The target is acetaldehyde dehydrogenase from Betaproteobacteria.

Target sequence: MVERVIPTPAAQALIDTLKKRHGPDLMFYQSHGCCDGSTPMCLKVGEMPLTPQDVRMGELAGVPFYAARAQYEYLQGGQVIIDAKPGGLGTFSLEDGENMHFAGTQRLWTDAESAWLQAHPLPGF

Starting nanobody, numbered sequentially along the chain: QLQLVESGGGLVQAGGSMRLSCAASRNIADMAAGWHRQAPGKQRELVAKISNTVPDYADSVKGRFTISRDNTKNTVYLQMNSLKVEDTAVYYCAAADFPRNERYWGQGTQVTVSS

Predicted complex (target, then binder):
């Protein structure tokens, strides 16, 4: 089993804090966006509508993680690792209220992981 | 492009009330909108936001501040009651288009609460 998106321990702890403060019905969204330093948004379910073009890549600490289709296609080459770092970025994302931000990085798949993923594509791929 | 213009700031005594307005240059009903503030020497912090019809508030202002919006006027309001000296800051209007990862800021309006 290969997870397309995983949290660091720091991100896990921040998500647990957000669940306590805001309840369990949260979601992550990674827009088609810039760049190094792009961070997924953590929102309450219902704060933004999802469309059929949005892809559920997996979950972080039980919270579903979505990406725009174009962003998923860009990210397919590796595992997305979501970390949490101190300092708010002045956003409407829930962790900003904790003076924290999420940050994503990737590591490339191994050949074995790539083979497994090709055998288990996401719906619609 | 979107311009946001804040108004309504100024000087007020502790315990008093003030309403901030943020006029948007176009319709923002499909965006999250809200207010951040920055006191001297401190980091900018979220005060209140409204996404769809759901408001959310920083703990420090819950029960005292109310965010609302009038989409027919492209305007977002922050009603601030029971003001404290700690509420002194520059208040910035913001709007966000989550799917497009676009964020917009106003220039800020000063709120000063005197004891």

Nothing was measured in a lab; the structures and the effect of every change are computational predictions.

## Trial 1: N101G

Asn101, in the nanobody's CDR3, only grazed the target's Ser31, His32, Gly33, Cys34 and Ser38. Replacing it with glycine improved the modelled interface. Gly101 kept just a faint contact with Ser31, so new contacts don't explain the gain, though a more flexible backbone may have helped the loop settle. This variant became the parent, the design on which further changes were made.

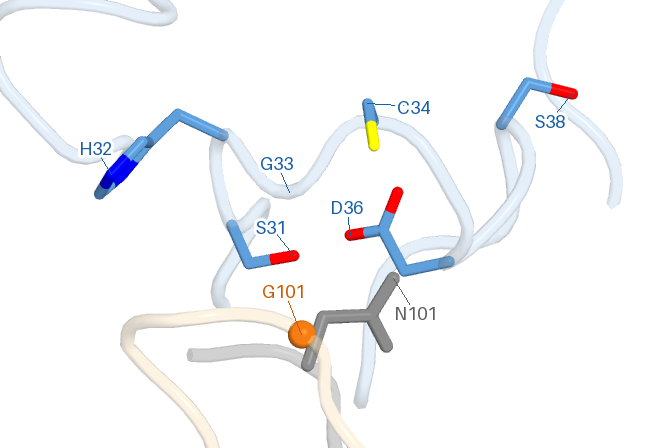
N101G beside target Ser31, His32, Gly33 and Cys34, with the old side chain in gray, the new residue in orange and the target in blue. The close-ups each come from a single predicted structure, whose polar contacts are dashed; the text goes by what most predictions agree on, which may be fewer bonds.

## Trial 2: A33V/A94W

Two binder alanines were enlarged: Ala33 in CDR1, which lightly brushed the target's Phe92, and Ala94 in CDR3, which rested against it. The modelled interface deteriorated sharply, and the nanobody could no longer be placed reliably. Crowding around Phe92 is a plausible cause, although the two changes cannot be judged separately.

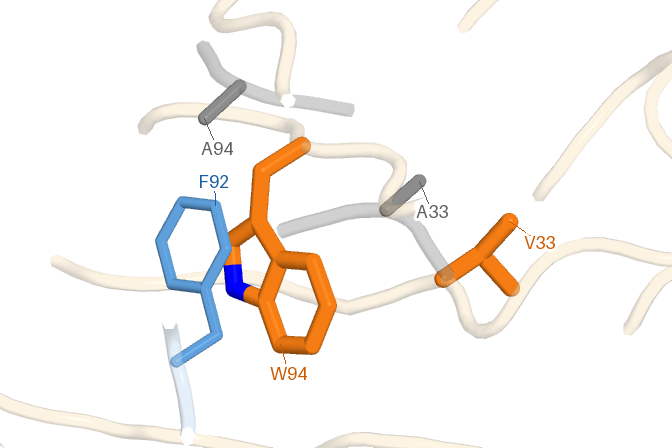
A33V and A94W with target Phe92.

## Trial 3: V54N/A94P

In the parent, Val54 of CDR2 lay against target Glu47, and Ala94 against target Phe92. With asparagine and proline in their places, the modelled interface deteriorated.

Asn54 made a backbone hydrogen bond to target Lys44 and Pro94 still met Phe92, but the pose shifted. Binder Asn52 lost its hydrogen bond to target Gly46, binder Pro99 left target Met48, and binder Asp56 came near the similarly charged Glu47. Either change could have caused this rearrangement.

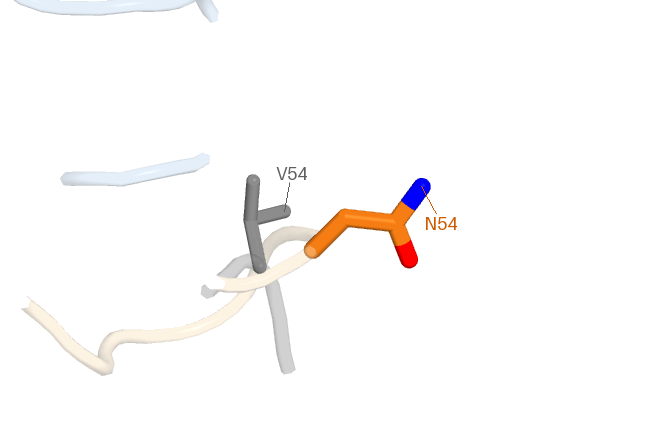
V54N, with the old binder laid onto the new pose and no target residue close enough to draw.

## Trial 4: R100E

This change reversed the charge of CDR3's Arg100, which had only glancing contact with target Ser31 and Gly33. The result was a poorer modelled interface. Glu100 still skimmed Ser31, and some packing appeared elsewhere, but the binder's framework His36 lost its hydrogen bond to the backbone of target Thr91. With no salt bridge at position 100 to break, the effect was probably indirect.

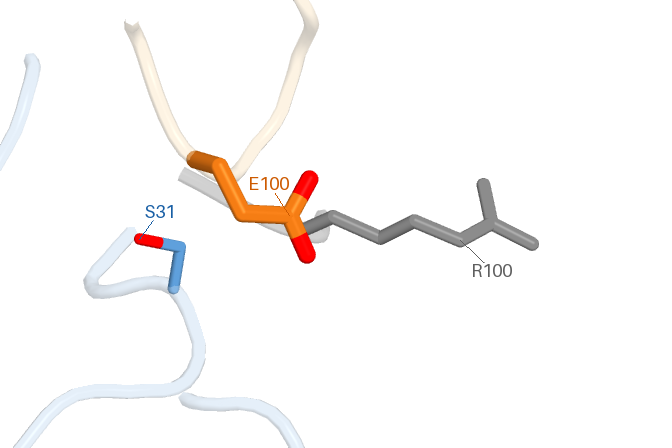
R100E next to target Ser31.

## Trial 5: F98L/R103M

Both changes were in CDR3. Phe98 covered a hydrophobic patch formed by the target's Met41, Leu43, Met48 and Phe92, while Arg103 leaned on target Thr91. The modelled interface came out about the same, and the parent was kept. Leu98 reached only the methionines, and Met103 made slight contact with target Gly90, Thr91 and Phe92. Apparently neither the aromatic ring nor the positive charge was essential here.

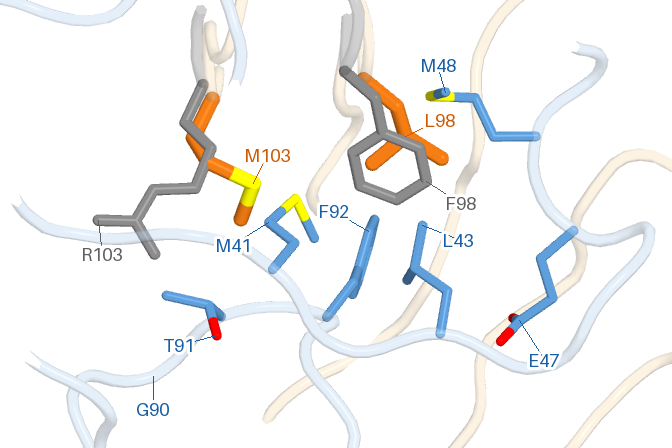
F98L and R103M with target Met41, Leu43, Met48, Thr91 and Phe92.

## Trial 6: V54I/R103M

Binder Val54, next to target Glu47, was lengthened to isoleucine, and Arg103, on target Thr91, again became methionine. This left the modelled interface essentially unchanged, so neither change was carried forward. Ile54 touched target Gly46 as well as Glu47, and Met103 lay against Thr91 and Phe92, while the binder's Trp105 lost target Gly90. The gains and the loss may have cancelled.

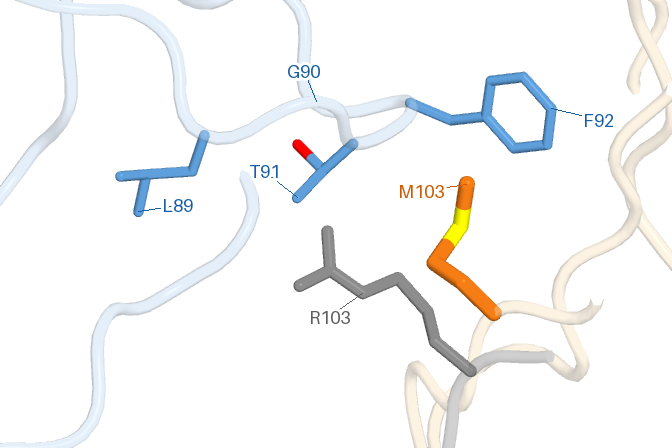
R103M alongside target Leu89, Gly90, Thr91 and Phe92.

## Trial 7: K49D

Lys49 in CDR2 formed a salt bridge with target Glu47, hydrogen-bonded to the backbone of target Phe92 and also lay against that residue. When it became aspartate, the modelled interface deteriorated severely, leaving no trustworthy pose. Lysine's long, positively charged side chain seems to link two target loops. Aspartate is much shorter, cannot donate that hydrogen bond and would be expected to repel Glu47.

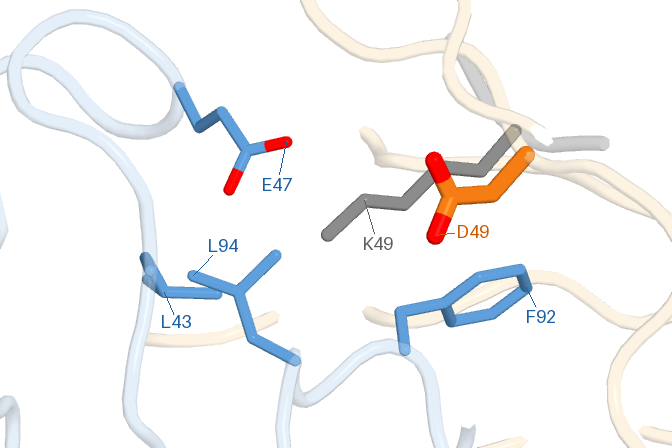
K49D among target Leu43, Glu47, Phe92 and Leu94.

## Trial 8: A96L

Leucine replaced Ala96, a CDR3 residue in contact with target Phe92. A large deterioration of the modelled interface followed. Leu96 reached target Met41 as well as Phe92, and binder Pro99 gained a backbone hydrogen bond with target His32. However, binder Phe98 came off Phe92, and Pro99 came off target Met48. The branched side chain may have made room for itself by displacing its neighbours.

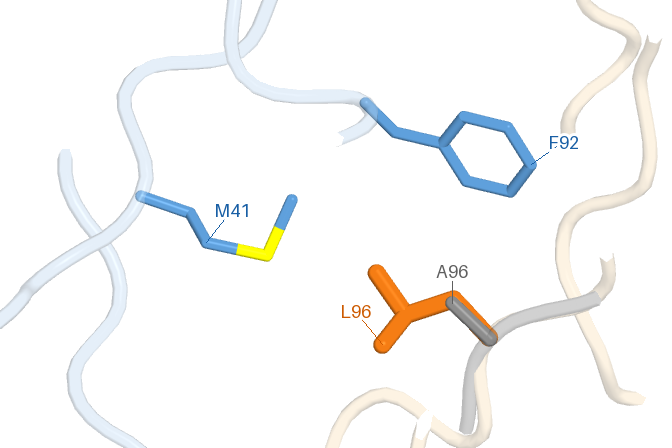
A96L with target Met41 and Phe92.

## Trial 9: A33L/F98N

Binder Ala33, at the edge of target Phe92, became leucine, and Phe98, on the target's hydrophobic patch, became asparagine. The modelled interface deteriorated so far that no dependable pose emerged. A short polar amide is probably a poor cover for methionine and leucine side chains, but the extra bulk at position 33 could also be responsible.

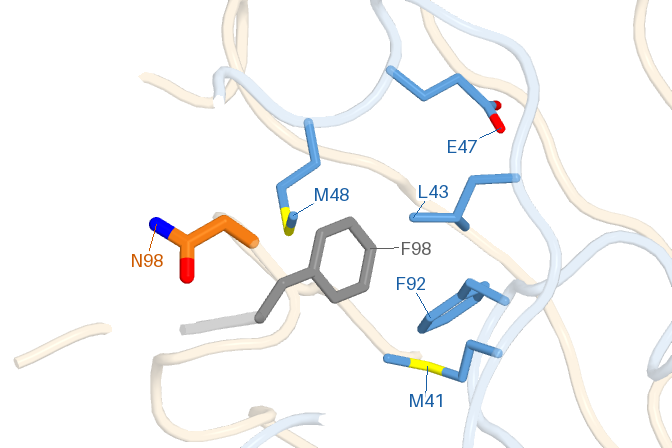
F98N facing target Met41, Leu43, Met48 and Phe92.

## Trial 10: D56N/F98V

This pair neutralized CDR2's Asp56, the salt-bridge partner of target Lys44, and put valine where Phe98 had met the hydrophobic patch. The modelled interface was much worse, and the nanobody's placement was uncertain. Valine may be too short to reach the target's methionines, and losing the charge pair could have added to the cost.

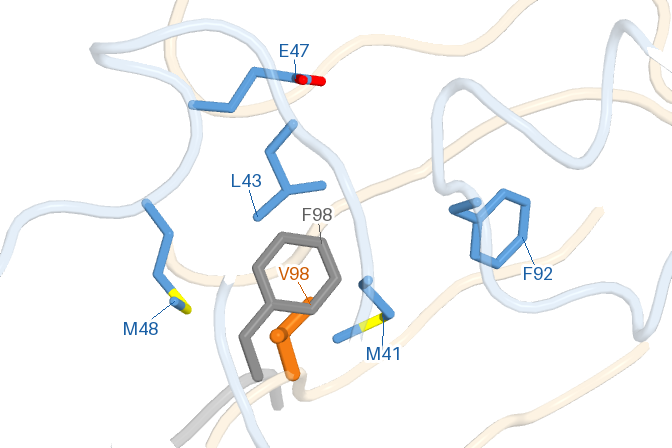
F98V with target Met41, Leu43, Met48 and Phe92.

## Trial 11: G34V

Gly34 in CDR1 was only just in contact with target Phe92. Giving it a valine side chain made the modelled interface deteriorate. Val34 now pressed on Phe92, as did binder Arg103 and Trp105, but binder Ala32 and Leu46 lost that contact, and His36 lost its hydrogen bond to target Thr91. The space left by glycine seems to be part of the pocket that holds Phe92, so filling it probably pushed the ring aside.

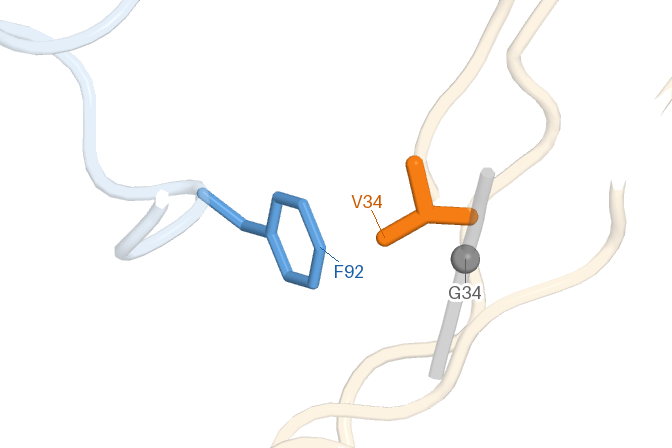
G34V beside target Phe92.

## Trial 12: F98L

Here binder Phe98, which spanned target Met41, Leu43, Met48 and Phe92, was changed to leucine on its own. The modelled interface held roughly steady, and the parent kept its phenylalanine. Leu98 again contacted just the methionines, while binder Pro99 and Arg103 gained hydrogen bonds to the backbones of target His32 and Leu89, respectively. Together with trial 5, this suggests that a sizeable hydrophobic side chain is enough at this position.

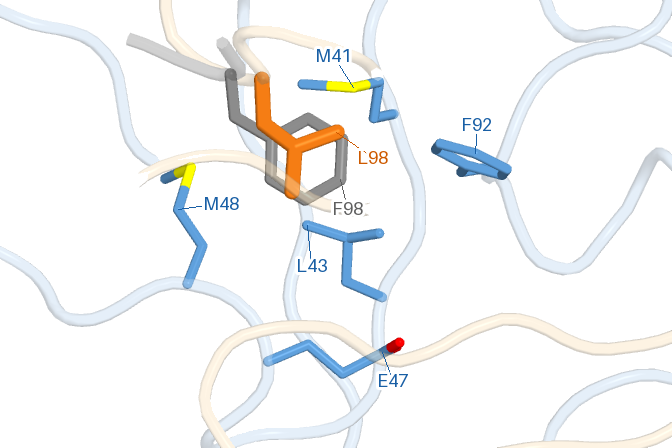
F98L near target Met41, Leu43, Met48 and Phe92.

## Trial 13: D56A

Binder Asp56, paired with target Lys44, was trimmed to alanine. The modelled interface deteriorated. Ala56 had no consistent contact with the target, and binder His36 lost its hydrogen bond to target Thr91. The missing salt bridge is the simplest explanation, and it would fit a contribution from D56N in trial 10.

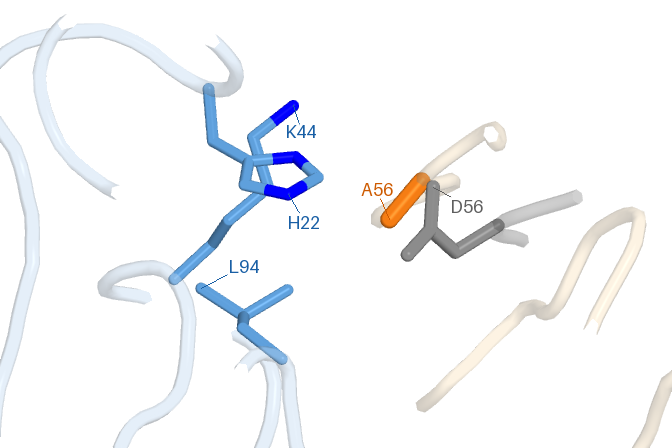
D56A with target His22, Lys44 and Leu94.

## Trial 14: A96H

Ala96, the CDR3 residue resting on target Phe92, was now changed to histidine. The modelled interface improved, making A96H/N101G the parent.

His96 lay against target Met41 and Thr91 and hydrogen-bonded to the Thr91 backbone. Binder Pro99 and Arg103 gained bonds to the backbones of target His32 and Leu89, although binder His36 lost its bond to Thr91 and Asp56 its salt bridge. Since leucine is similarly bulky and fared badly, size alone cannot explain this. A flat, polar ring probably fits along the target loop, where it can bond to the backbone without dislodging the binder's Phe98.

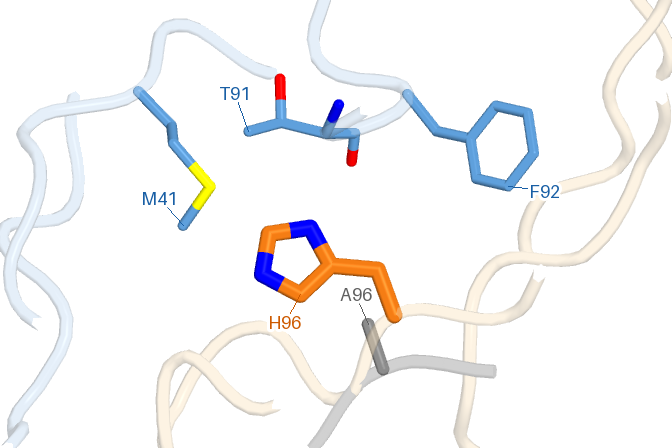
A96H among target Met41, Thr91 and Phe92.

## Trial 15: G34M

On the new parent, methionine replaced binder Gly34, which had only brushed target Phe92. This caused a steep deterioration in the modelled interface. Met34 contacted Phe92, but the binder's His36 and Leu46 no longer did, and its Ser51 lost a hydrogen bond to target Glu47. Even a flexible side chain appears to obstruct the pocket, as the branched valine had.

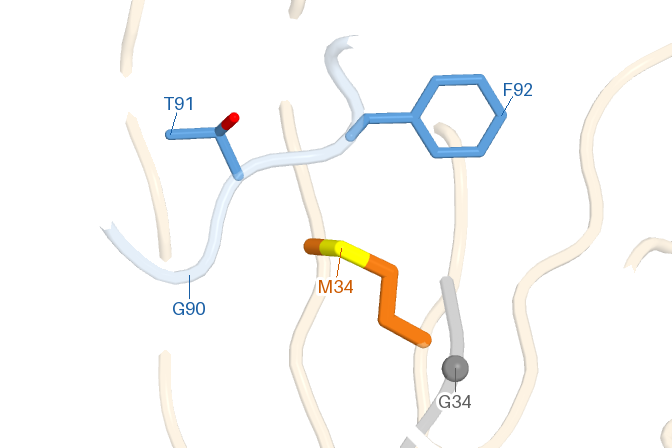
G34M next to target Gly90, Thr91 and Phe92.

## Trial 16: G34V/P99L

Valine at Gly34, on the fringe of target Phe92, was combined with leucine at CDR3's Pro99, which touched target Met48 and shared a backbone hydrogen bond with target His32. The modelled interface deteriorated greatly, with no reliable pose to inspect. G34V had already been harmful on the earlier parent. Losing proline's rigidity may also have loosened CDR3, but P99L was not tested alone.

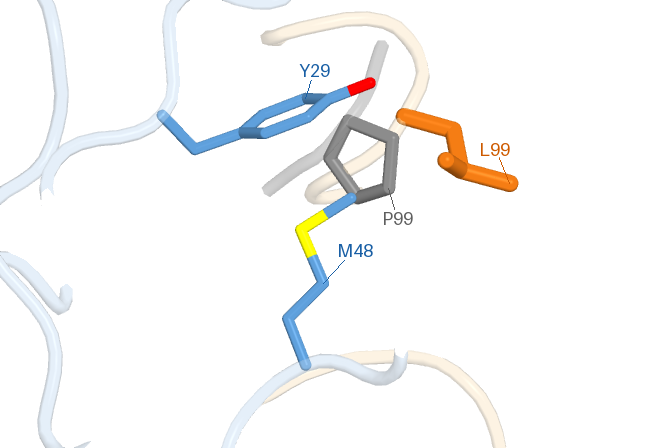
P99L with target Tyr29 and Met48.

## Trial 17: S51A/G101N

Ser51 in CDR2, which touched and hydrogen-bonded to target Glu47, became alanine. Binder Gly101, in faint contact with target Ser31 and Gly37, went back to asparagine. Together they improved the modelled interface, and both were kept.

Ala51 stayed against Glu47 without the hydrogen bond, and Asn101 now rested on target Thr39. Binder Asn52, Val54 and Pro99 gained packing against target Pro49, Glu47 and His32, respectively, while binder His36 left target Gly90. CDR2 may have settled closer, and asparagine may suit position 101 better once His96 is present, but neither change can be credited alone.

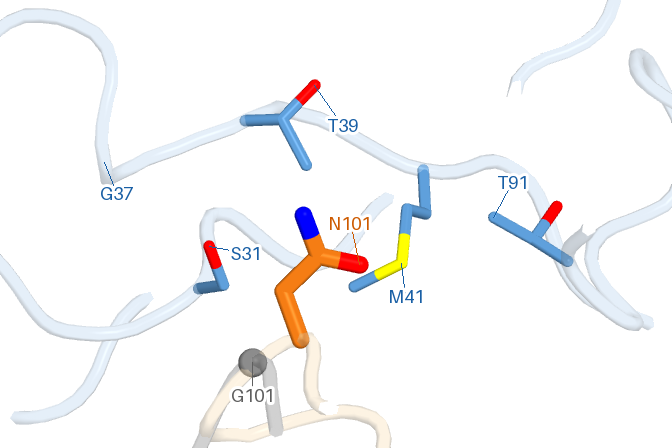
G101N with target Ser31, Gly37, Thr39, Met41 and Thr91.

## What the predictions favor

The best design came from trial 17, with a confidently modelled interface that was far better than the starting one. Because position 101 returned to asparagine, it differed from the start only by S51A/A96H.

Final sequence: QLQLVESGGGLVQAGGSMRLSCAASRNIADMAAGWHRQAPGKQRELVAKIANTVPDYADSVKGRFTISRDNTKNTVYLQMNSLKVEDTAVYYCAAHDFPRNERYWGQGTQVTVSS

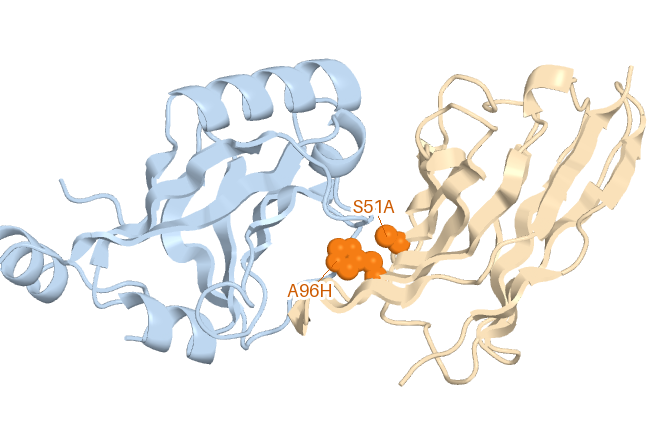
The final complex, with the target in pale blue, the binder in pale orange and the side chains changed by S51A/A96H as orange spheres.

Above all, the predictions favor an open pocket for the target's Phe92. The binder's Ala32, His36, Leu46, Lys49, Ala94, His96 and Phe98 surrounded it, with Gly34 apparently leaving room for the ring. At position 96 they favor histidine, which can hydrogen-bond to the target backbone. At position 98 they favor a large hydrophobic residue, phenylalanine or leucine, over the target's Met41 and Met48.

Beside that pocket, they favor complementary charges in CDR2: Lys49 for the target's Glu47 and Asp56 for its Lys44. Binder positions 54 and 103 looked more forgiving, accepting isoleucine and methionine, and the preference at 101 may depend on its neighbours.

The changes to avoid in the binder, by these predictions, are acidic residues at 49 or 100, removal of the acid at 56, bulk at 34 and leucine at 96. Larger residues at 33 or 94, short or polar ones at 98 and replacement of Pro99 are also suspect, though each was tried only alongside another change.